Sequence variants of a minibinder designed against ZapA

The target is the cell division protein ZapA from Pseudomonadota.

Target sequence: MKENRDGVTVTILGKEFMVACPEDERAALVAAAGYLDKKMREIQSTGKVIGTERTAVMAALNIAHELLDLRQRGGMAVDTVQKIKFLQTKIDAALRWDAQTRQ

Starting binder sequence: SSPLKRFYRSLEMAESEEQGLLIAILFLTRALLNGGSEAEILVFLAMLHAFVGGEEGYDIAIEALEDTKKDYPDVADDIQKLIEFVKKMKEEAS

Folding the sequences together gives this model.
Amino acid sequence: MKENRDGVTVTILGKEFMVACPEDERAALVAAAGYLDKKMREIQSTGKVIGTERTAVMAALNIAHELLDLRQRGGMAVDTVQKIKFLQTKIDAALRWDAQTRQ
Amino acid sequence: SSPLKRFYRSLEMAESEEQGLLIAILFLTRALLNGGSEAEILVFLAMLHAFVGGEEGYDIAIEALEDTKKDYPDVADDIQKLIEFVKKMKEEAS
Repeated sequence: MKENRDGVTVTILGKEFMVACPEDERAALVAAAGYLDKKMREIQSTGKVIGTERTAVMAALNIAHELLDLRQRGGMAVDTVQKIKFLQTKIDAALRWDAQTRQ
Repeated sequence: SSPLKRFYRSLEMAESEEQGLLIAILFLTRALLNGGSEAEILVFLAMLHAFVGGEEGYDIAIEALEDTKKDYPDVADDIQKLIEFVKKMKEEAS
């Protein structure tokens, strides 16, 4: 257990872990964890994704897709958009391939 | 301290690769929700590859981190520490 000033415990899908966080940012970090947890539970409810790791990455990609679309309208550099989309596409493909291969 | 320094510190405290992955996703989510920089978003996305992409994932992560370090010199030292972290992950996996 880290000191209170240097960390916060977050819970995602019932799993607890420590994250480095200054005191004045704890509420924002806990709120982000809750938002992520909600998205993960929504994905789990579909029955299409198996495993905590796959669910978490899918939730992150969904969140990124929604929020980056808004930022791109706000003038993000075209080169940066392309790099982000490449990374999203590669990880999504890796998740789909891994699920098919292991099962 | 910066979000990249806190991210690195959190990875050092992680007890498993699953925790490391959840930490990376949490920091990405926070950056997206709370106005994180383009460098932070690129870094956290690159780090996902280190945790889920297998052998190719380490290389993808390192290449993306090196590219981001080149483009964002004000956080280059923080990114370099993450490059070294991924290289250690790759060594330990082989």

All structures and outcomes described here are computed predictions, and none has been tested experimentally.

Trial 1 makes the edit L26I in helix 2 of the binder, and predicted affinity rises sharply. The leucine lies against target V10, L29, A32 and A33, whereas the isoleucine keeps A33 and meets the target strand residues I12 and F17. Binder L22 also gains target I12 and M40, although a few other helix 2 contacts are lost. Since the side chains are equal in size, the benefit probably comes from a β-branched shape that better fits this hydrophobic site. The variant becomes the current lead.

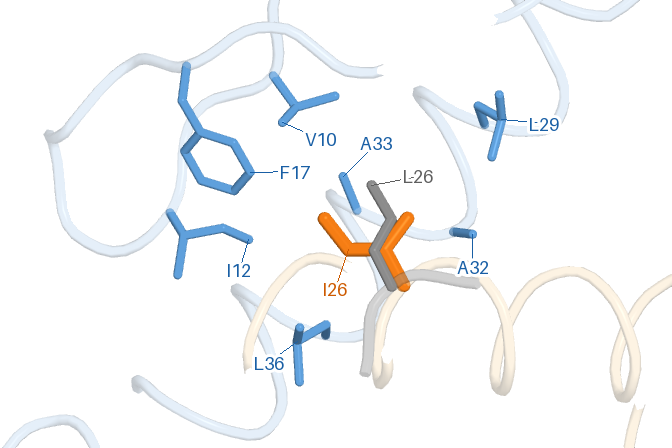
Binder edit L26I, with the old side chain in gray, the new one in orange and target residues, including V10, I12, F17 and A33, in blue. Each close-up shows one of several predicted models, with close polar atoms joined by dashes; some don't hold up in repeat predictions, and the text doesn't count them.

Trial 2 introduces T29V in helix 2 and scores about level with the current lead, which is retained. Valine touches the same target residues as threonine, namely A32, Y35 and I63. The two have nearly the same shape, so the threonine hydroxyl appears to contribute little here.

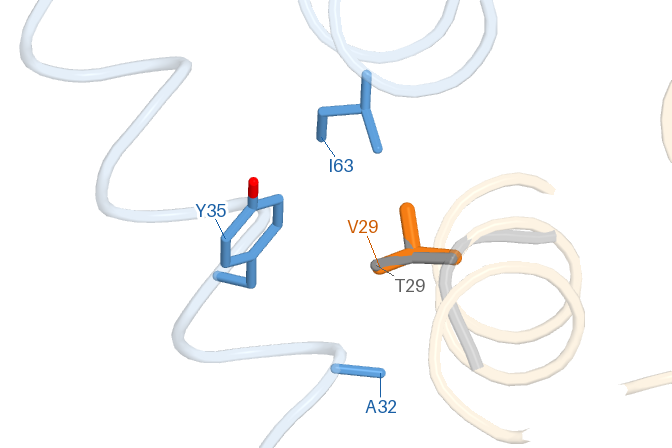
Binder edit T29V beside target A32, Y35 and I63.

Trial 3 combines I26W and L32V in helix 2, and the result is a large predicted loss. In the current lead, I26 sits against target I12, F17 and A33, and L32 against target A64, L67 and L68. The variant cannot be placed reliably on the target. Tryptophan may overfill the first site and valine may fall short of the second, but their effects cannot be separated. Neither edit is kept.

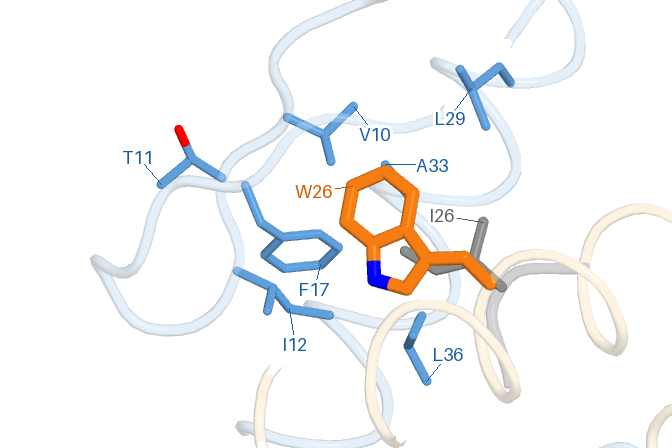
Binder edit I26W among target I12, F17, L29 and A33.

Trial 4 pairs E18N in helix 2 with E56Q in helix 4. Predicted affinity falls, and both are dropped. Binder E18 rests on target T52, while the shorter asparagine only grazes T52 and E53. Binder E56 forms a salt bridge with target K90, whereas the neutral glutamine finds no lasting partner. The bridge from binder R9 to target D6 also disappears. Lost charge pairing is a plausible cause, though reduced packing at position 18 may contribute.

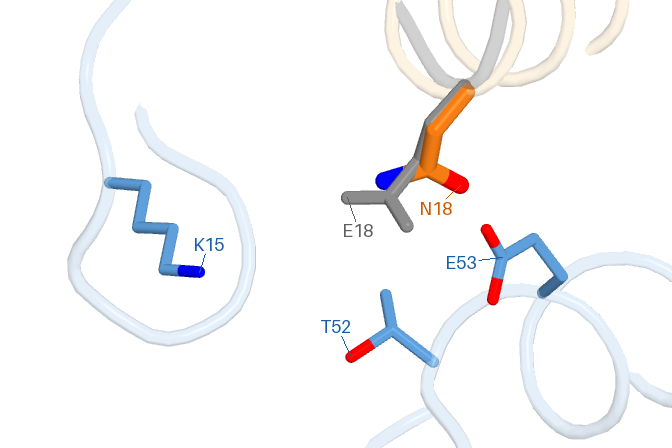
Binder edit E18N near target K15, T52 and E53.

Trial 5, with E15S in a loop and I26L in helix 2, scores far below the current lead and is set aside. Neither residue at binder position 15 engages the target steadily. The restored leucine gives up target I12 and F17 for its earlier neighbors, and binder L22 loses I12 too. This mirrors trial 1, so the reversion probably explains the loss.

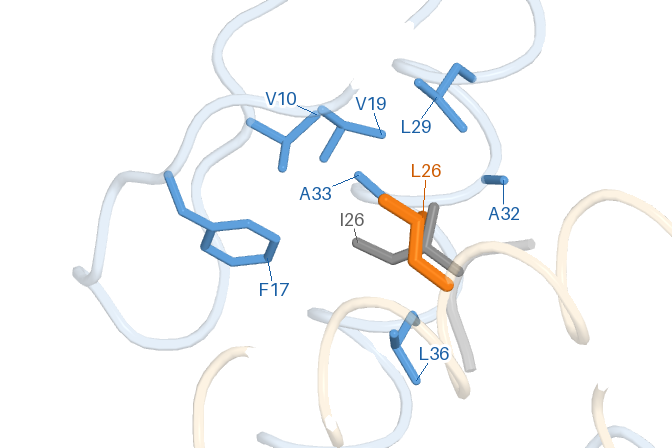
Binder edit I26L among target V10, F17, L29, A32 and A33.

Trial 6 places L42N in helix 3, and predicted affinity falls steeply. The leucine lies along a target helix, against T80, K83 and I84, and no dependable bound arrangement emerges once it is replaced. A short polar amide is presumably a poor partner for I84 and the aliphatic part of K83. The current lead keeps L42.

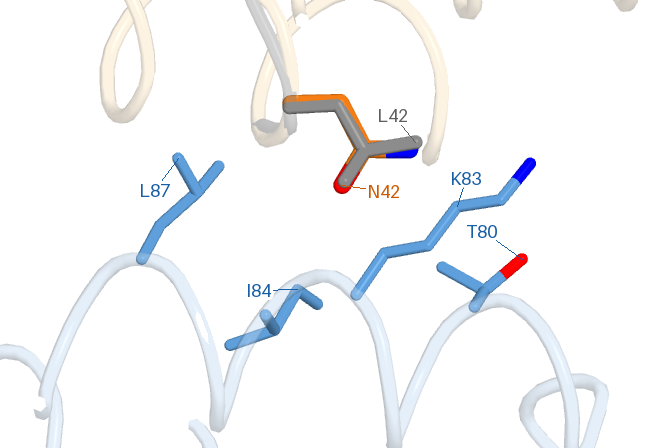
Binder edit L42N, overlaid on the earlier design's pose, with target T80, K83, I84 and L87.

Trial 7 introduces A46W in helix 3 and D67W in helix 4, giving a large predicted loss. Binder A46 hardly reaches target L87, while W46 contacts both K83 and L87. W67 also lies against target K83, but forfeits the aspartate's salt bridge to it. Binder H49 loses its hydrogen bond to the target L87 backbone, and binder A64 its contact with L87. The added bulk may disturb the fit between these helices, and the pair is discarded.

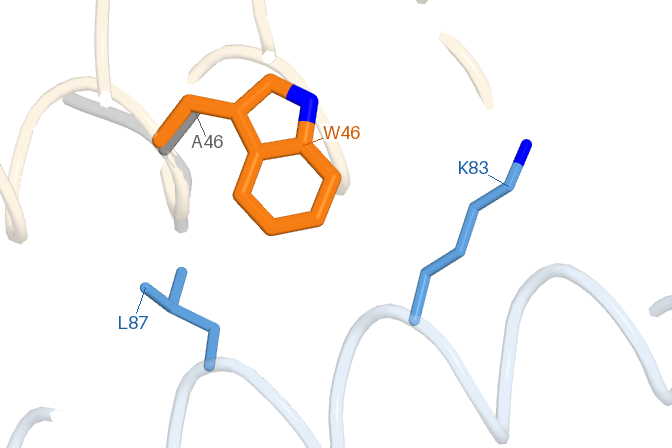
Binder edit A46W beside target K83 and L87.

Trial 8 makes the edit R30W in helix 2, leaving predicted affinity essentially unchanged. Both side chains rest on target A28 and L29, suggesting that an indole ring can stand in for the nonpolar stem of arginine. Binder I26 gains target L29, while binder R9 loses its bridge to target D6. The current lead stays as it is.

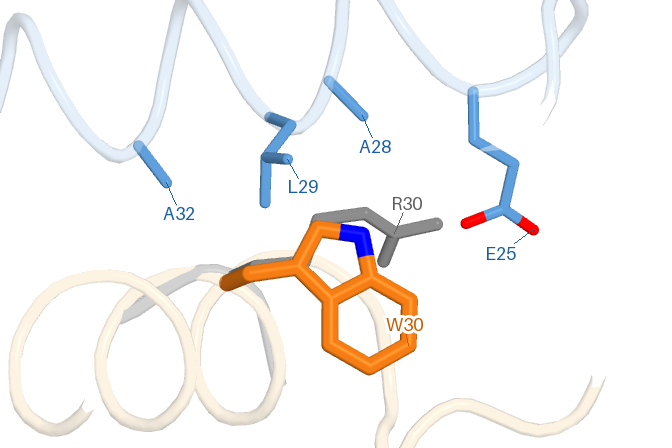
Binder edit R30W near target E25, A28, L29 and A32.

Trial 9 tests I26Y in helix 2 and scores far below the current lead, so isoleucine stays. Whereas I26 fits against target I12, F17 and A33, the tyrosine variant yields no trustworthy complex. As a single edit, it supports the inference from trial 3 that this site lacks room for a large aromatic ring. Burying a hydroxyl could add to the cost.

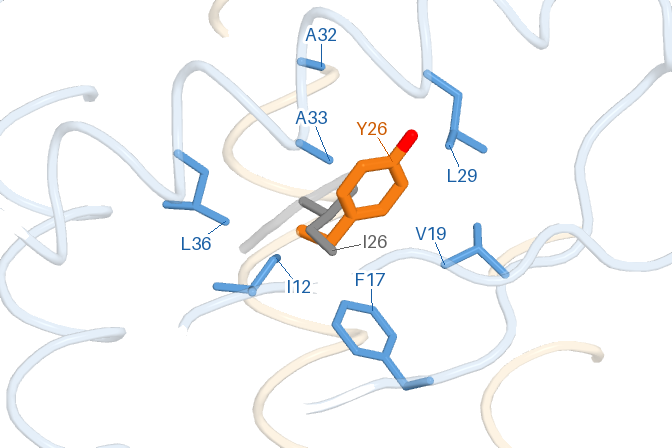
Binder edit I26Y among target I12, F17, V19 and A33.

Trial 10 joins R9Y in helix 1 with L21N in helix 2. Predicted affinity falls sharply, and neither is carried forward. Binder position 9 trades a salt bridge with target D6 for contact with target E3. Binder L21 lies against target E53 and V57, which asparagine only brushes, and helix 1 loses contacts with target M18, V19 and C21. Trial 8 loses the same bridge without evident cost, which points toward L21N but does not isolate it.

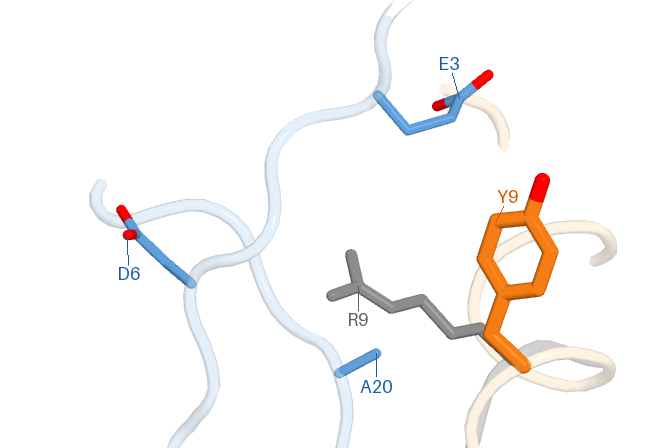
Binder edit R9Y near target E3, D6 and A20.

Trial 11 combines R6S in helix 1 with T29A in helix 2, for a predicted gain. Binder R6 contacts target A20, C21 and P22 and pairs with E25. Serine keeps only C21, but binder S2 now hydrogen bonds to E25. At binder position 29, alanine retains target A32 and releases Y35 and I63, and binder L28 picks up I63. The smaller side chains may let their neighbors settle differently, although neither edit can be credited alone. Both enter the current lead.

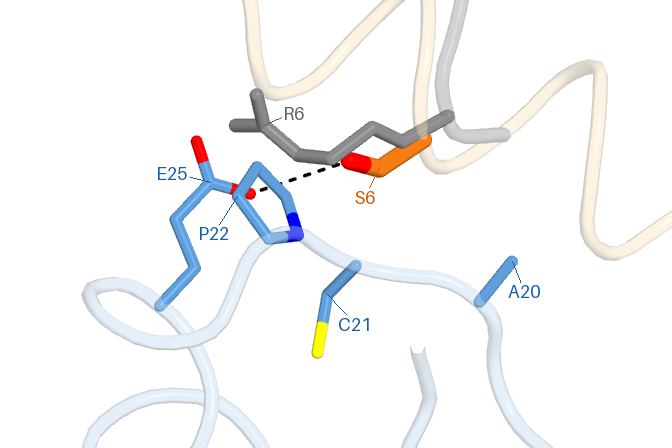
Binder edit R6S beside target A20, C21, P22 and E25.

Trial 12 makes the edit H49L in helix 3, and predicted affinity rises. The histidine touches target L87, K90 and I91 and hydrogen bonds to the L87 backbone. Leucine keeps only K90 and I91, while binder L48 replaces binder V52 against I91, and binder I60 reaches target F86. A nonpolar side chain seems to suit this largely hydrophobic stretch well enough to outweigh the lost hydrogen bond. H49L is carried forward.

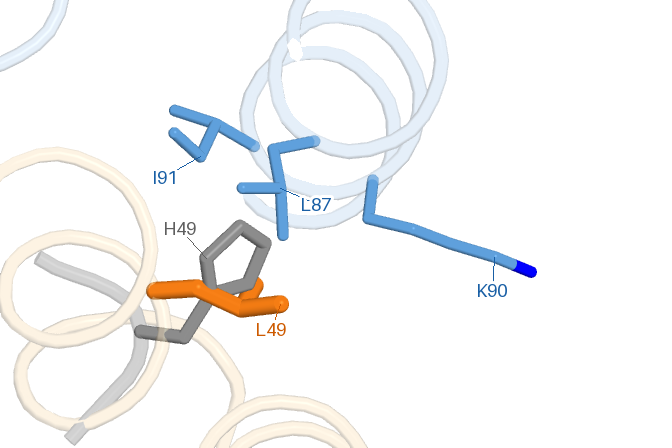
Binder edit H49L beside target L87, K90 and I91.

Trial 13, with S10A in helix 1 and A29T in helix 2, scores about the same as the current lead and is not adopted. Binder S10 contacts target V19 and hydrogen bonds to the A20 backbone, whereas alanine scarcely meets either. Threonine at position 29 recovers target Y35 and I63. These changes may offset each other, or both may be minor.

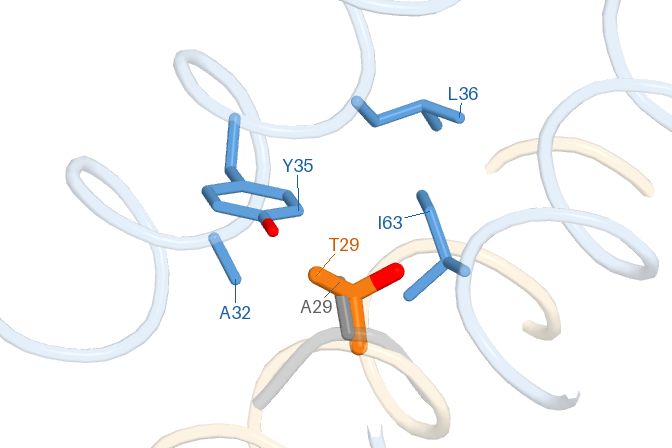
Binder edit A29T near target A32, Y35, L36 and I63.

Trial 14 introduces A29F in helix 2, and a predicted loss follows. Alanine touches only target A32, while phenylalanine reaches Y35, L36, A60 and I63. However, binder L28 loses target I63 and L67, and binder I26 loses target I12. With alanine, threonine and valine all tolerated here, the larger ring probably makes its contacts at its neighbors' expense. Alanine is retained.

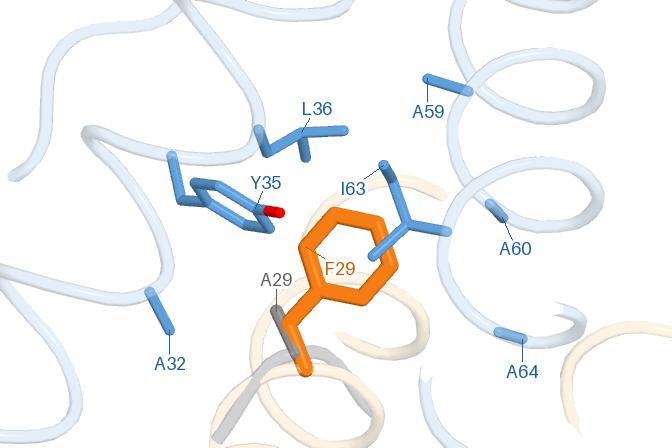
Binder edit A29F among target A32, Y35, L36, A60 and I63.

Trial 15 places G53L in helix 3 and scores below the current lead. Leucine rests on target A94, which glycine hardly reaches, but binder E56 loses its salt bridge to target K90, and binder I60 also parts from that lysine. The new side chain may displace nearby helix 4, costing more than the added packing returns. Glycine stays.

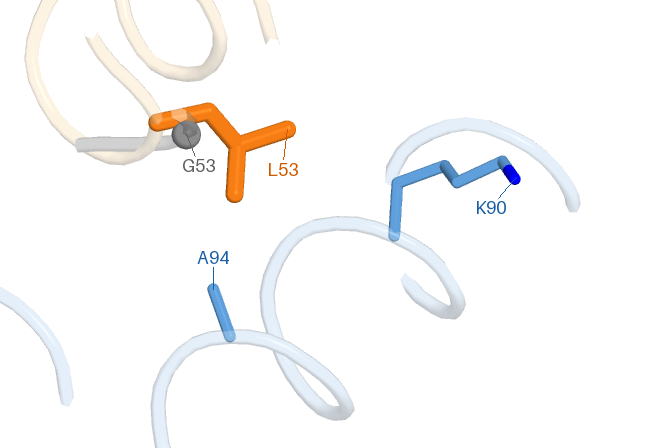
Binder edit G53L beside target K90 and A94.

Trial 16 pairs Q19D in helix 2 with D71T in helix 4, and predicted affinity holds steady. Binder position 19 exchanges contact with target F17 for a salt bridge to target K15. At binder position 71, threonine removes a like charge near target D79 but also the bridge to target K83. Gains and losses may balance, and neither edit is kept.

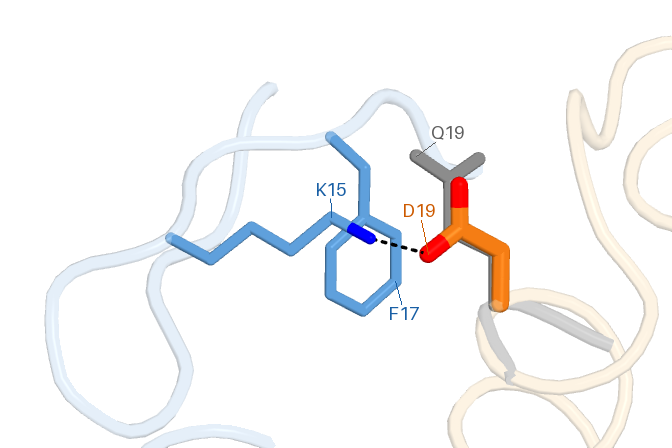
Binder edit Q19D near target K15 and F17.

The best design overall is that of trial 12, which carries R6S, L26I, T29A and H49L and has a predicted affinity far above that of the starting binder.

Final binder sequence: SSPLKSFYRSLEMAESEEQGLLIAIIFLARALLNGGSEAEILVFLAMLLAFVGGEEGYDIAIEALEDTKKDYPDVADDIQKLIEFVKKMKEEAS

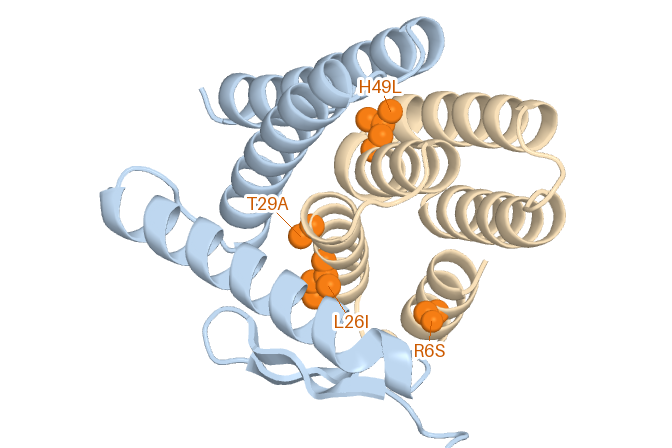
The final complex, with the target in pale blue, the binder in pale orange and side chains that differ from the start as orange spheres.

Against ZapA, the predictions favor a hydrophobic interface on binder helices 2 and 3, built from aliphatic side chains of suitable shape. The clearest preferences are isoleucine at position 26, against target I12, F17 and A33, leucine at 42, against target T80 and K83, and leucine at 49, against target K90 and I91. Paired edits suggest, less firmly, keeping leucine at 21 beside target E53 and glutamate at 56 opposite target K90. Serine at 6 and alanine at 29 are favored together, while position 30 accepts either arginine or tryptophan.

The predictions disfavor aromatic rings at binder positions 26 and 29, leucine in place of G53, paired tryptophans at 46 and 67, and a short polar residue in place of L42. Larger side chains can touch more of this target and still lower predicted affinity, so the favored residue is one that fills its site without crowding its neighbors.